An exposed β-strand edge poses two chemical problems at once. Its backbone amides and carbonyls need hydrogen-bond partners to replace the water they lose on binding, and the nonpolar side chains beside it need a surface that fits them. Our example is a leucine-rich repeat domain-containing protein from Bacteroides thetaiotaomicron, paired with a 71-residue minibinder. Every structure and every effect on binding here comes from computation, with no experiment behind it.

The target sequence: MDIPGSVTDLGKNTEVSTSQYEGWVFENCTNLSTITLHEGLKKLYVSTFSRCGVVSINIPTTVTDIPDYAFQECQNLERVTWHNGITQIGEAAFLRCRSLKAITIPTGVTVLRNNLFDECANLQYVTLHHNITEIQVRAFT

The starting binder: DNNKPIAAPASKDDKFPVWELTKEGDNYLLRLLKVVDKSDTTVTLDGKTYDISDKSLEGMSAKDFDELFAQ

Modelled complex:
């Protein structure tokens, strides 16, 4: 299994816990509040940052696919900065991001998959574009 | 004005959000209005009552949004 973060280094300003399994999986890193995903990172994995303490995240232009559950239960996540080159956002990728207040959907994403922002209790503003073809079950519940 | 209250899907949950849908150029903005009980069929805002019983975001597209705003 190729883990892009281990190959391309996750950035110079990352407070990364090394208590995880071999490879760059940050699931349950509740003390990880700051992570820099540098340009050149090619892939995020399913659940890579599930239950992380990150406050903000910038998706580098080299990542075009946000996998299932990637930021599930990132309860401190307040800001996602991303780009219109993203074409896929996985099921429940931001499930229970309870601090997220606003989001702008990338123009390359046409389907808002199941549970995408489900239980984002503080989500107040969503900007959608004209290319949306489907909003699936519980995307904004 | 062009405020279009629209519910999130009613599901197994006891409550669901109601969003205001507005059209701004080529974009649409959802603004959270209120979280209502699943038994509610209306929402009251500034003394005006809106029917929300048959409107759901689930399954909608941008084309469907345009149809809500069509004159």
């Amino acid at each position: 299994m190729d883990i892009p973060g281990s190959v391309t280094d996750l950035g110079k300003n990352t407070e990364v816990s090394t208590s995880q399994y071999e490879g760059w999986v940050f699931e349950n890193c509740t003390n990880l509040s700051t992570i820099t995903l540098h340009e050149g990172l090619k892939k995020l994995y399913v659940s890579t940052f599930s239950r992380c303490g990150v406050v903000s995240i910038n998706i580098p232009t080299t990542v075009t696919d946000i996998p299932d559950y990637a930021f599930q239960e990132c309860q401190n996540l307040e800001r996602v900065t991303w780009h219109n080159g993203i074409t896929q956002i996985g099921e429940a990728a931001f499930l229970r991001c309870r601090s997220l207040k606003a989001i702008t959907i990338p123009t390359g994403v046409t389907v808002l998959r199941n549970n995408l922002f489900d239980e984002c209790a503080n989500l107040q503003y969503v900007t959608l574009h004209h290319n949306i073809t489907e909003i699936q079950v519980r995307a904004f519940t | 004005d062009n405020n279009k209250p629209i519910a999130a899907p009613a599901s197994k949950d006891d409550k669901f959000p109601v969003w205001e849908l507005t059209k701004e150029g080529d974009n649409y903005l959802l603004r959270l209005l209120k979280v209502v009980d699943k038994s509610d069929t209306t929402v009251t805002l500034d003394g005006k009552t809106y029917d929300i019983s048959d409107k759901s975001l689930e399954g909608m597209s941008a084309k469907d949004f345009d149809e809500l705003f069509a004159q």

In the starting model, binder Y28, L30 and L32 on strand 3 pair backbone to backbone with target L128, V126 and Q124. Binder W19 reaches from strand 2 to target F140, while binder residues 59 to 62 run along target I132 to I135. Each candidate is compared with the baseline, the best design so far.

L30Q+M60F, computed against the baseline, comes out strongly negative for binding. Binder L30 normally rests against target V126, L128 and F140, and binder M60 makes a backbone hydrogen bond with target I135. The candidate yields no reliable complex to inspect. A polar amide plausibly suits that hydrophobic patch poorly, but the two mutations cannot be separated.

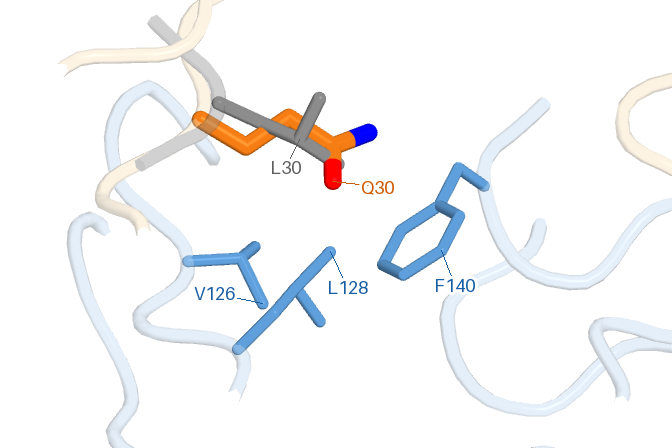
Binder L30Q beside target V126, L128 and F140, with the old side chain gray, the new one orange and target residues blue. Dashes in these pictures mark polar contacts in a single prediction; the text follows the consensus of the predictions, so the two can differ.

L32Y+A70E is predicted to be beneficial for binding. Tyrosine keeps both the backbone bond and the side-chain contact with target Q124, and binder N27 gains a hydrogen bond to target H129. Position 70, in the binder's helix, makes no lasting target contact in either form. The ring may cover Q124 better, though neither mutation is tested alone. Both enter the baseline.

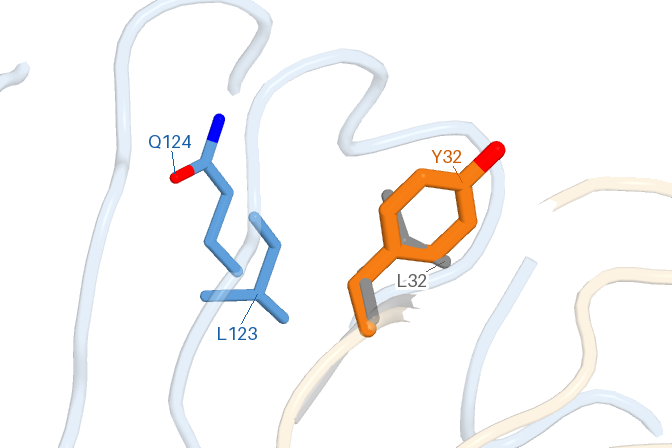
Binder L32Y with target L123 and Q124.

Between the baseline and L29F+G59Q, the better predicted binder is the baseline. Binder residue 29 trades its contact with target Y125 for one with T127, while loop residue 59 keeps its backbone bond to target I135. Binder D13 loses its salt bridge to target R138, and binder L30 loses touch with target L128. The larger ring may disturb how the strand sits, although G59Q could also contribute.

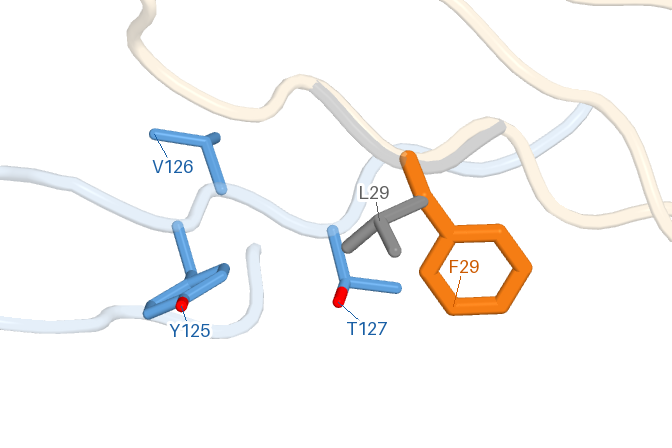
Binder L29F with target Y125, V126 and T127.

R31Y is a predicted loss for binding. Either side chain lies against target Y125, so an aromatic partner brings no evident benefit. New contacts appear elsewhere, including binder L57 with target F140, but strand 3 gives up the bond from N27 to target H129 and the packing of Y28 on target L128. Those losses may outweigh the additions.

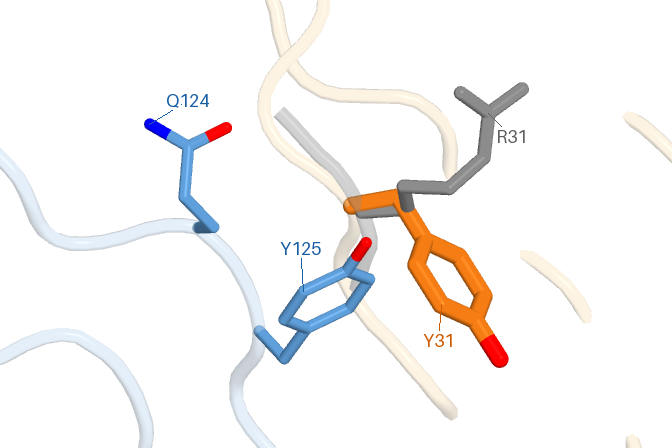
Binder R31Y with target Q124 and Y125.

With P17L applied, modelled binding is enhanced. Both residues contact target T141 from strand 2, but leucine offers a longer nonpolar side chain and restores the backbone NH that proline lacks, which may let the strand settle better. Binder L57 now meets target F140, and binder E58 bonds to the backbone of target R138. The gain comes despite losing the D13 salt bridge, the N27 hydrogen bond and W19's contact with target Q124. L17 joins the baseline.

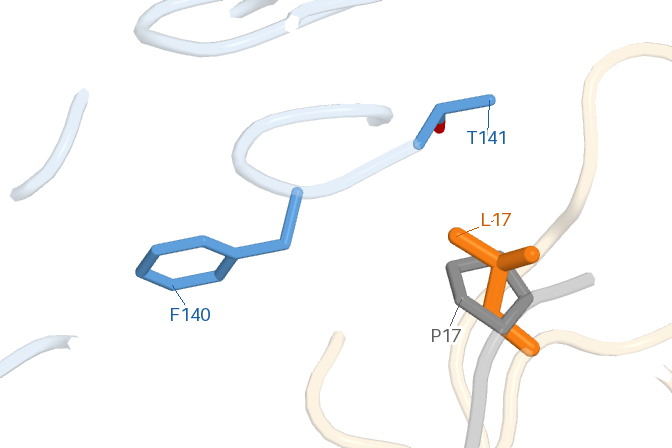
Binder P17L with target F140 and T141.

With W19Y+M60R, the binder is predicted to hold the target far less tightly. Tryptophan spans target L123, V126 and F140, whereas tyrosine loses that packing and makes only a hydrogen bond to the F140 backbone. Binder R60 preserves the backbone bond to target I135. The smaller ring probably leaves hydrophobic surface uncovered, though the added charge may share the blame.

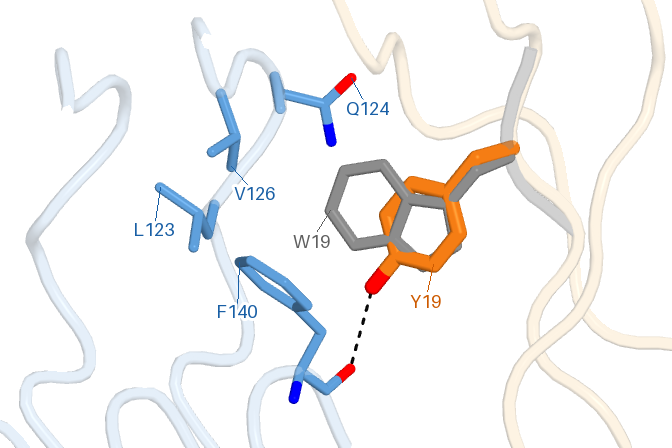
Binder W19Y with target L123, Q124, V126 and F140.

A10E computes as strongly negative for binding. This strand 1 position only grazes target R138 and T141, before and after, and the glutamate forms no salt bridge. Binder K12 ends up near target R96, a pairing of like charges that may be repulsive. The contacts at position 10 itself do not explain so large a drop.

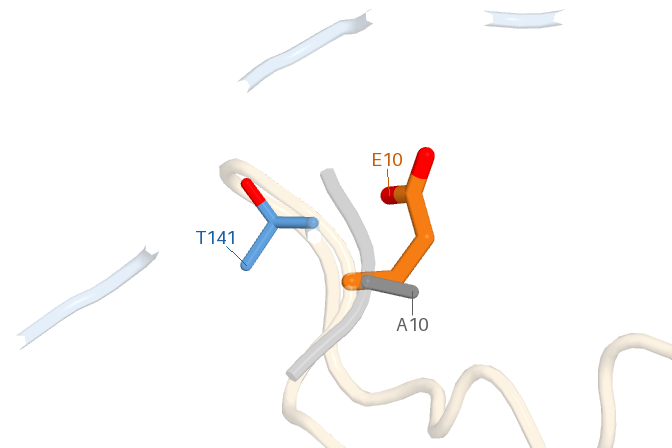
Binder A10E with target T141.

A62S+F65L is expected to be about neutral for binding. In the binder's helix, serine adds hydrogen bonds to the backbone of target H129, H130 and I132. Leucine, however, only brushes target L128, where phenylalanine packed against both L128 and I135, and binder L30 loses contact with target F140. A polar gain may be cancelling a packing loss. Neither mutation is carried forward from this candidate.

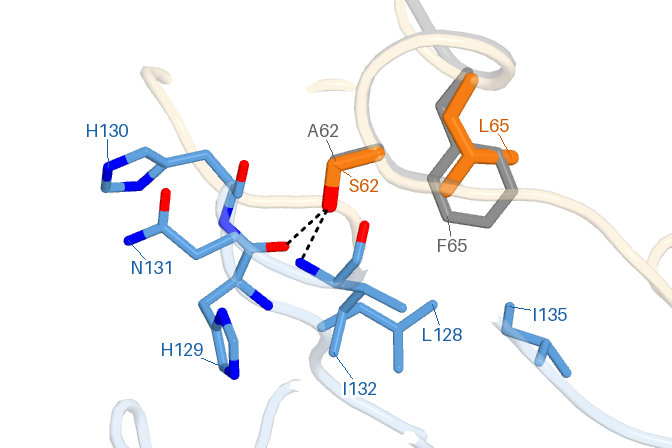
Binder A62S+F65L with target L128, H129, H130, N131, I132 and I135.

Of the baseline and L57F, the model prefers the baseline as a binder. The larger loop residue reaches target I135 as well as F140, but binder W19 and L30 both stop packing against F140. The ring seems to displace its own neighbours, so a contact gained at one position can cost the interface as a whole.

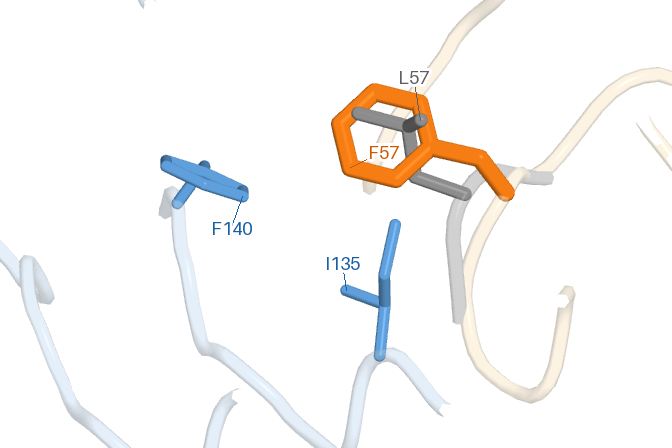
Binder L57F with target I135 and F140.

D26T+Y32Q is a large predicted loss for binding. Binder loop residue 26 keeps its backbone bond to target H130. Binder Q32 keeps its contacts with target Q124 and even adds a hydrogen bond to the backbone of target L123. Losing the aromatic surface or the negative charge could matter, but the contacts offer no clear explanation.

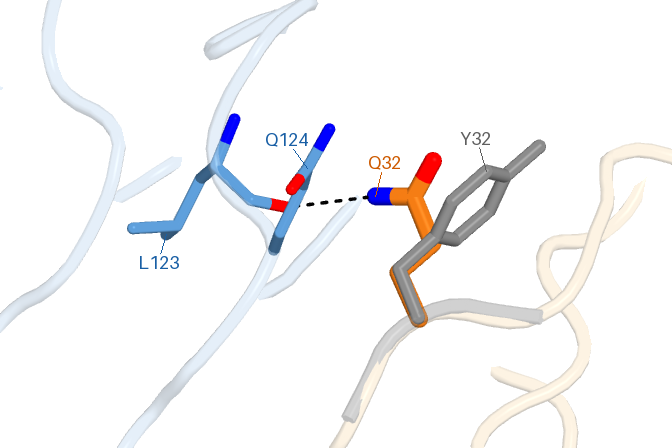
Binder Y32Q with target L123 and Q124.

With L30H applied, predicted binding is sharply reduced, and the model finds no dependable binding arrangement. This time the mutation at position 30 stands alone. Histidine puts a flat, polar ring where leucine meets target V126, L128 and F140. Together with the glutamine candidate, this suggests that the patch needs a nonpolar side chain of the right shape.

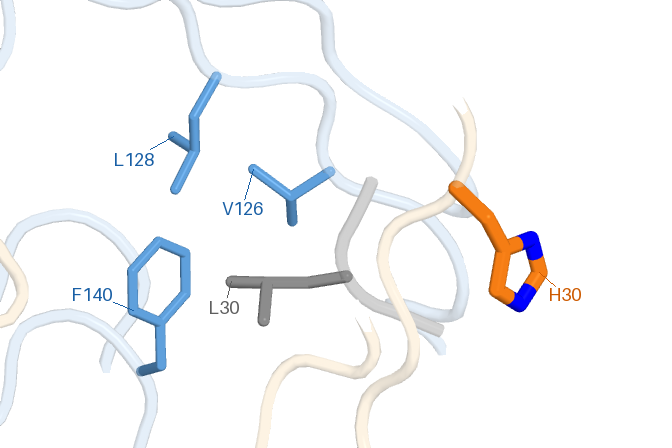
Binder L30H, laid onto the baseline's pose, with target V126, L128 and F140.

With P9I+L17P, the binder is expected to bind less tightly. Position 9 loses its faint contact with target F140 and T141, and proline at 17 no longer holds against target T141. The contacts that arrived with leucine, binder L57 to target F140 and binder E58 to target R138, disappear as well. This agrees with the P17L result, though P9I may add to the loss.

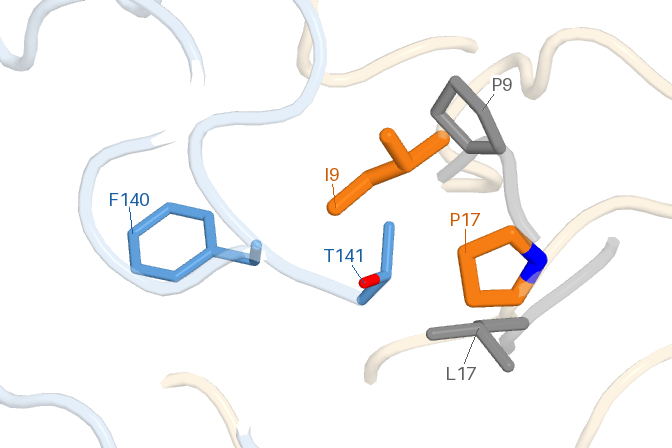
Binder P9I+L17P with target F140 and T141.

For Y28P, the computed effect on binding is strongly negative. Tyrosine pairs with the backbone of target L128 and packs against L128 and H129, while proline touches only H130. The binder shifts, losing the bond from D26 to target H130 and the contact of F65 with target I135. Proline cannot donate a backbone hydrogen bond, so it probably breaks the strand pairing as well as removing the ring.

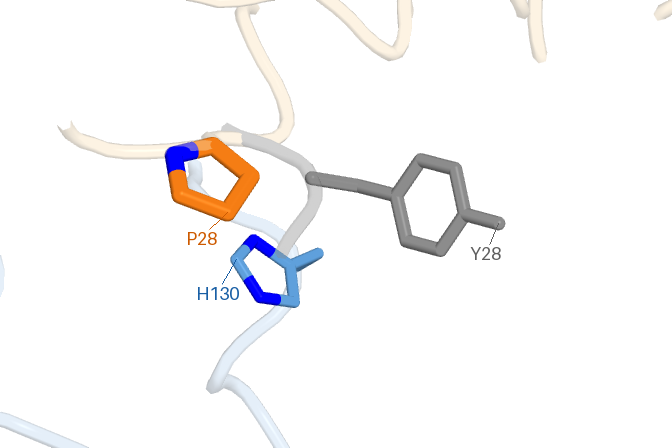
Binder Y28P with target H130, the old binder laid onto the new pose.

P9F is predicted to be highly detrimental to binding. The ring turns a glancing contact into real packing against target F140, and binder K12 gains a salt bridge to target E119, but binder L57 loses its place on F140. Crowding is possible, as is a structural role for the proline; the contacts do not account for the size of the loss.

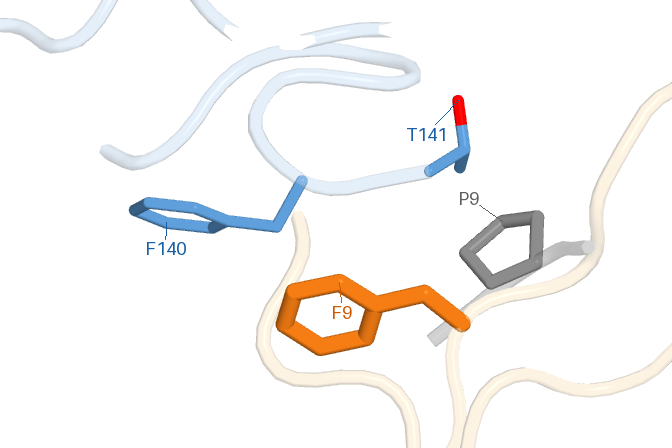
Binder P9F with target F140 and T141.

Between the baseline and L45V+A62S, the better predicted binder is the candidate. Binder S62 adds hydrogen bonds to the backbone of target H130 and I132, this time with F65 still present. Position 45, on strand 4, has no stable target contact. Binder K12 gains salt bridges to target D118 and E119 and a bond to the T141 backbone, while the L57 and E58 contacts with target F140 and R138 lapse. A small hydroxyl plausibly suits this loop's exposed backbone, but V45 may act indirectly. Both mutations enter the baseline.

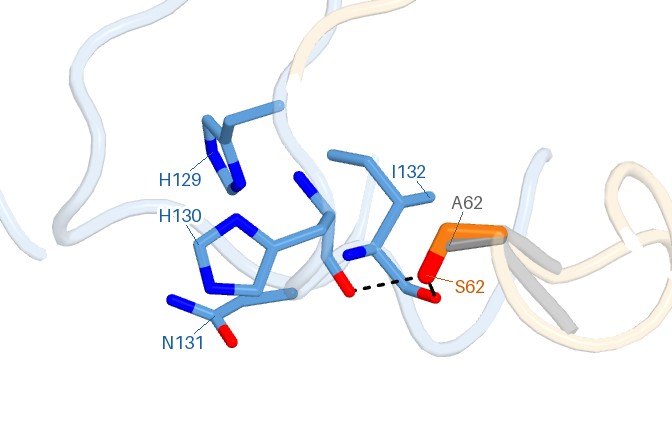
Binder A62S with target H129, H130, N131 and I132.

Y28E+L30F is a large computed loss for binding, with no trustworthy complex. Glutamate replaces the ring that covers target L128, H129 and H130, and phenylalanine adds bulk against target V126, L128 and F140. Either could be responsible, so the result only hints that being nonpolar is not enough at position 30.

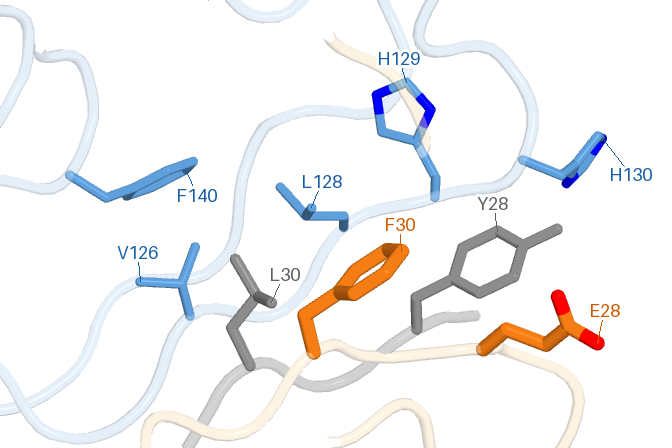
Binder Y28E+L30F, laid onto the baseline's pose, with target V126, L128, H129, H130 and F140.

With A7P+L17E applied, binding is expected to fall steeply. Binder position 7 stays clear of the target, and E17 still touches target T141. Binder K12, however, loses both salt bridges and its bond to T141, and renewed contacts from binder L57 and E58 do not compensate. The new carboxylate may distract the lysine, or the proline may distort strand 1.

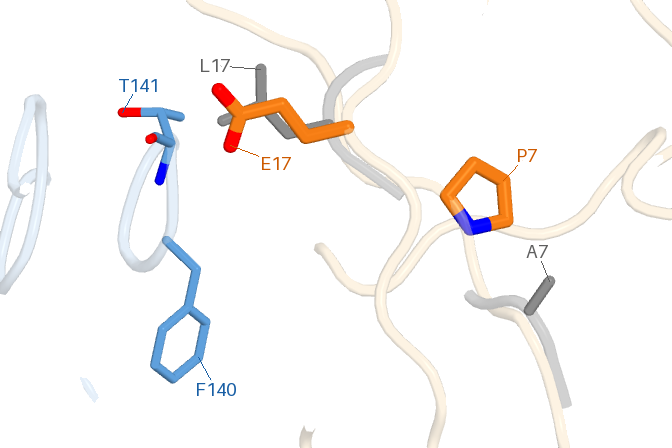
Binder A7P+L17E with target F140 and T141.

The best design overall carries P17L+L32Y+L45V+A62S+A70E. It has a confidently modelled interface and is predicted to bind far better than the start.

Its sequence: DNNKPIAAPASKDDKFLVWELTKEGDNYLLRYLKVVDKSDTTVTVDGKTYDISDKSLEGMSSKDFDELFEQ

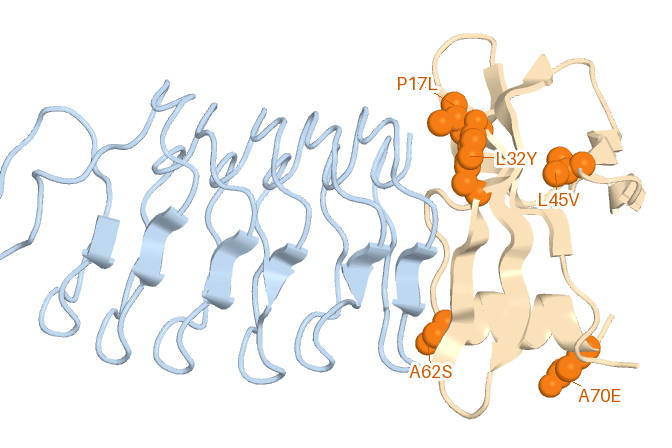
The final complex, with the target pale blue, the binder pale orange and side chains that differ from the start as orange spheres.

What the predictions favor against this target is an unbroken strand pairing through binder positions 28, 30 and 32, backed by well-fitted hydrophobic side chains. Leucine at 30 meets target V126, L128 and F140, tyrosine at 28 covers target L128 to H130, and leucine at 17 lies against target T141. On evidence from paired mutations only, they also favor tryptophan at 19, tyrosine at 32, phenylalanine at 65 and serine at 62 to bond with the target's loop backbone. At the rim, the best model pairs binder K12 with target D118 and E119, and binder D13 with target R138.

The predictions argue against proline at 17 or 28, polar residues at 30, tyrosine in place of R31 and glutamate at 10. They also disfavor extra phenylalanines at 9 or 57, where new contacts come at the expense of existing packing on target F140.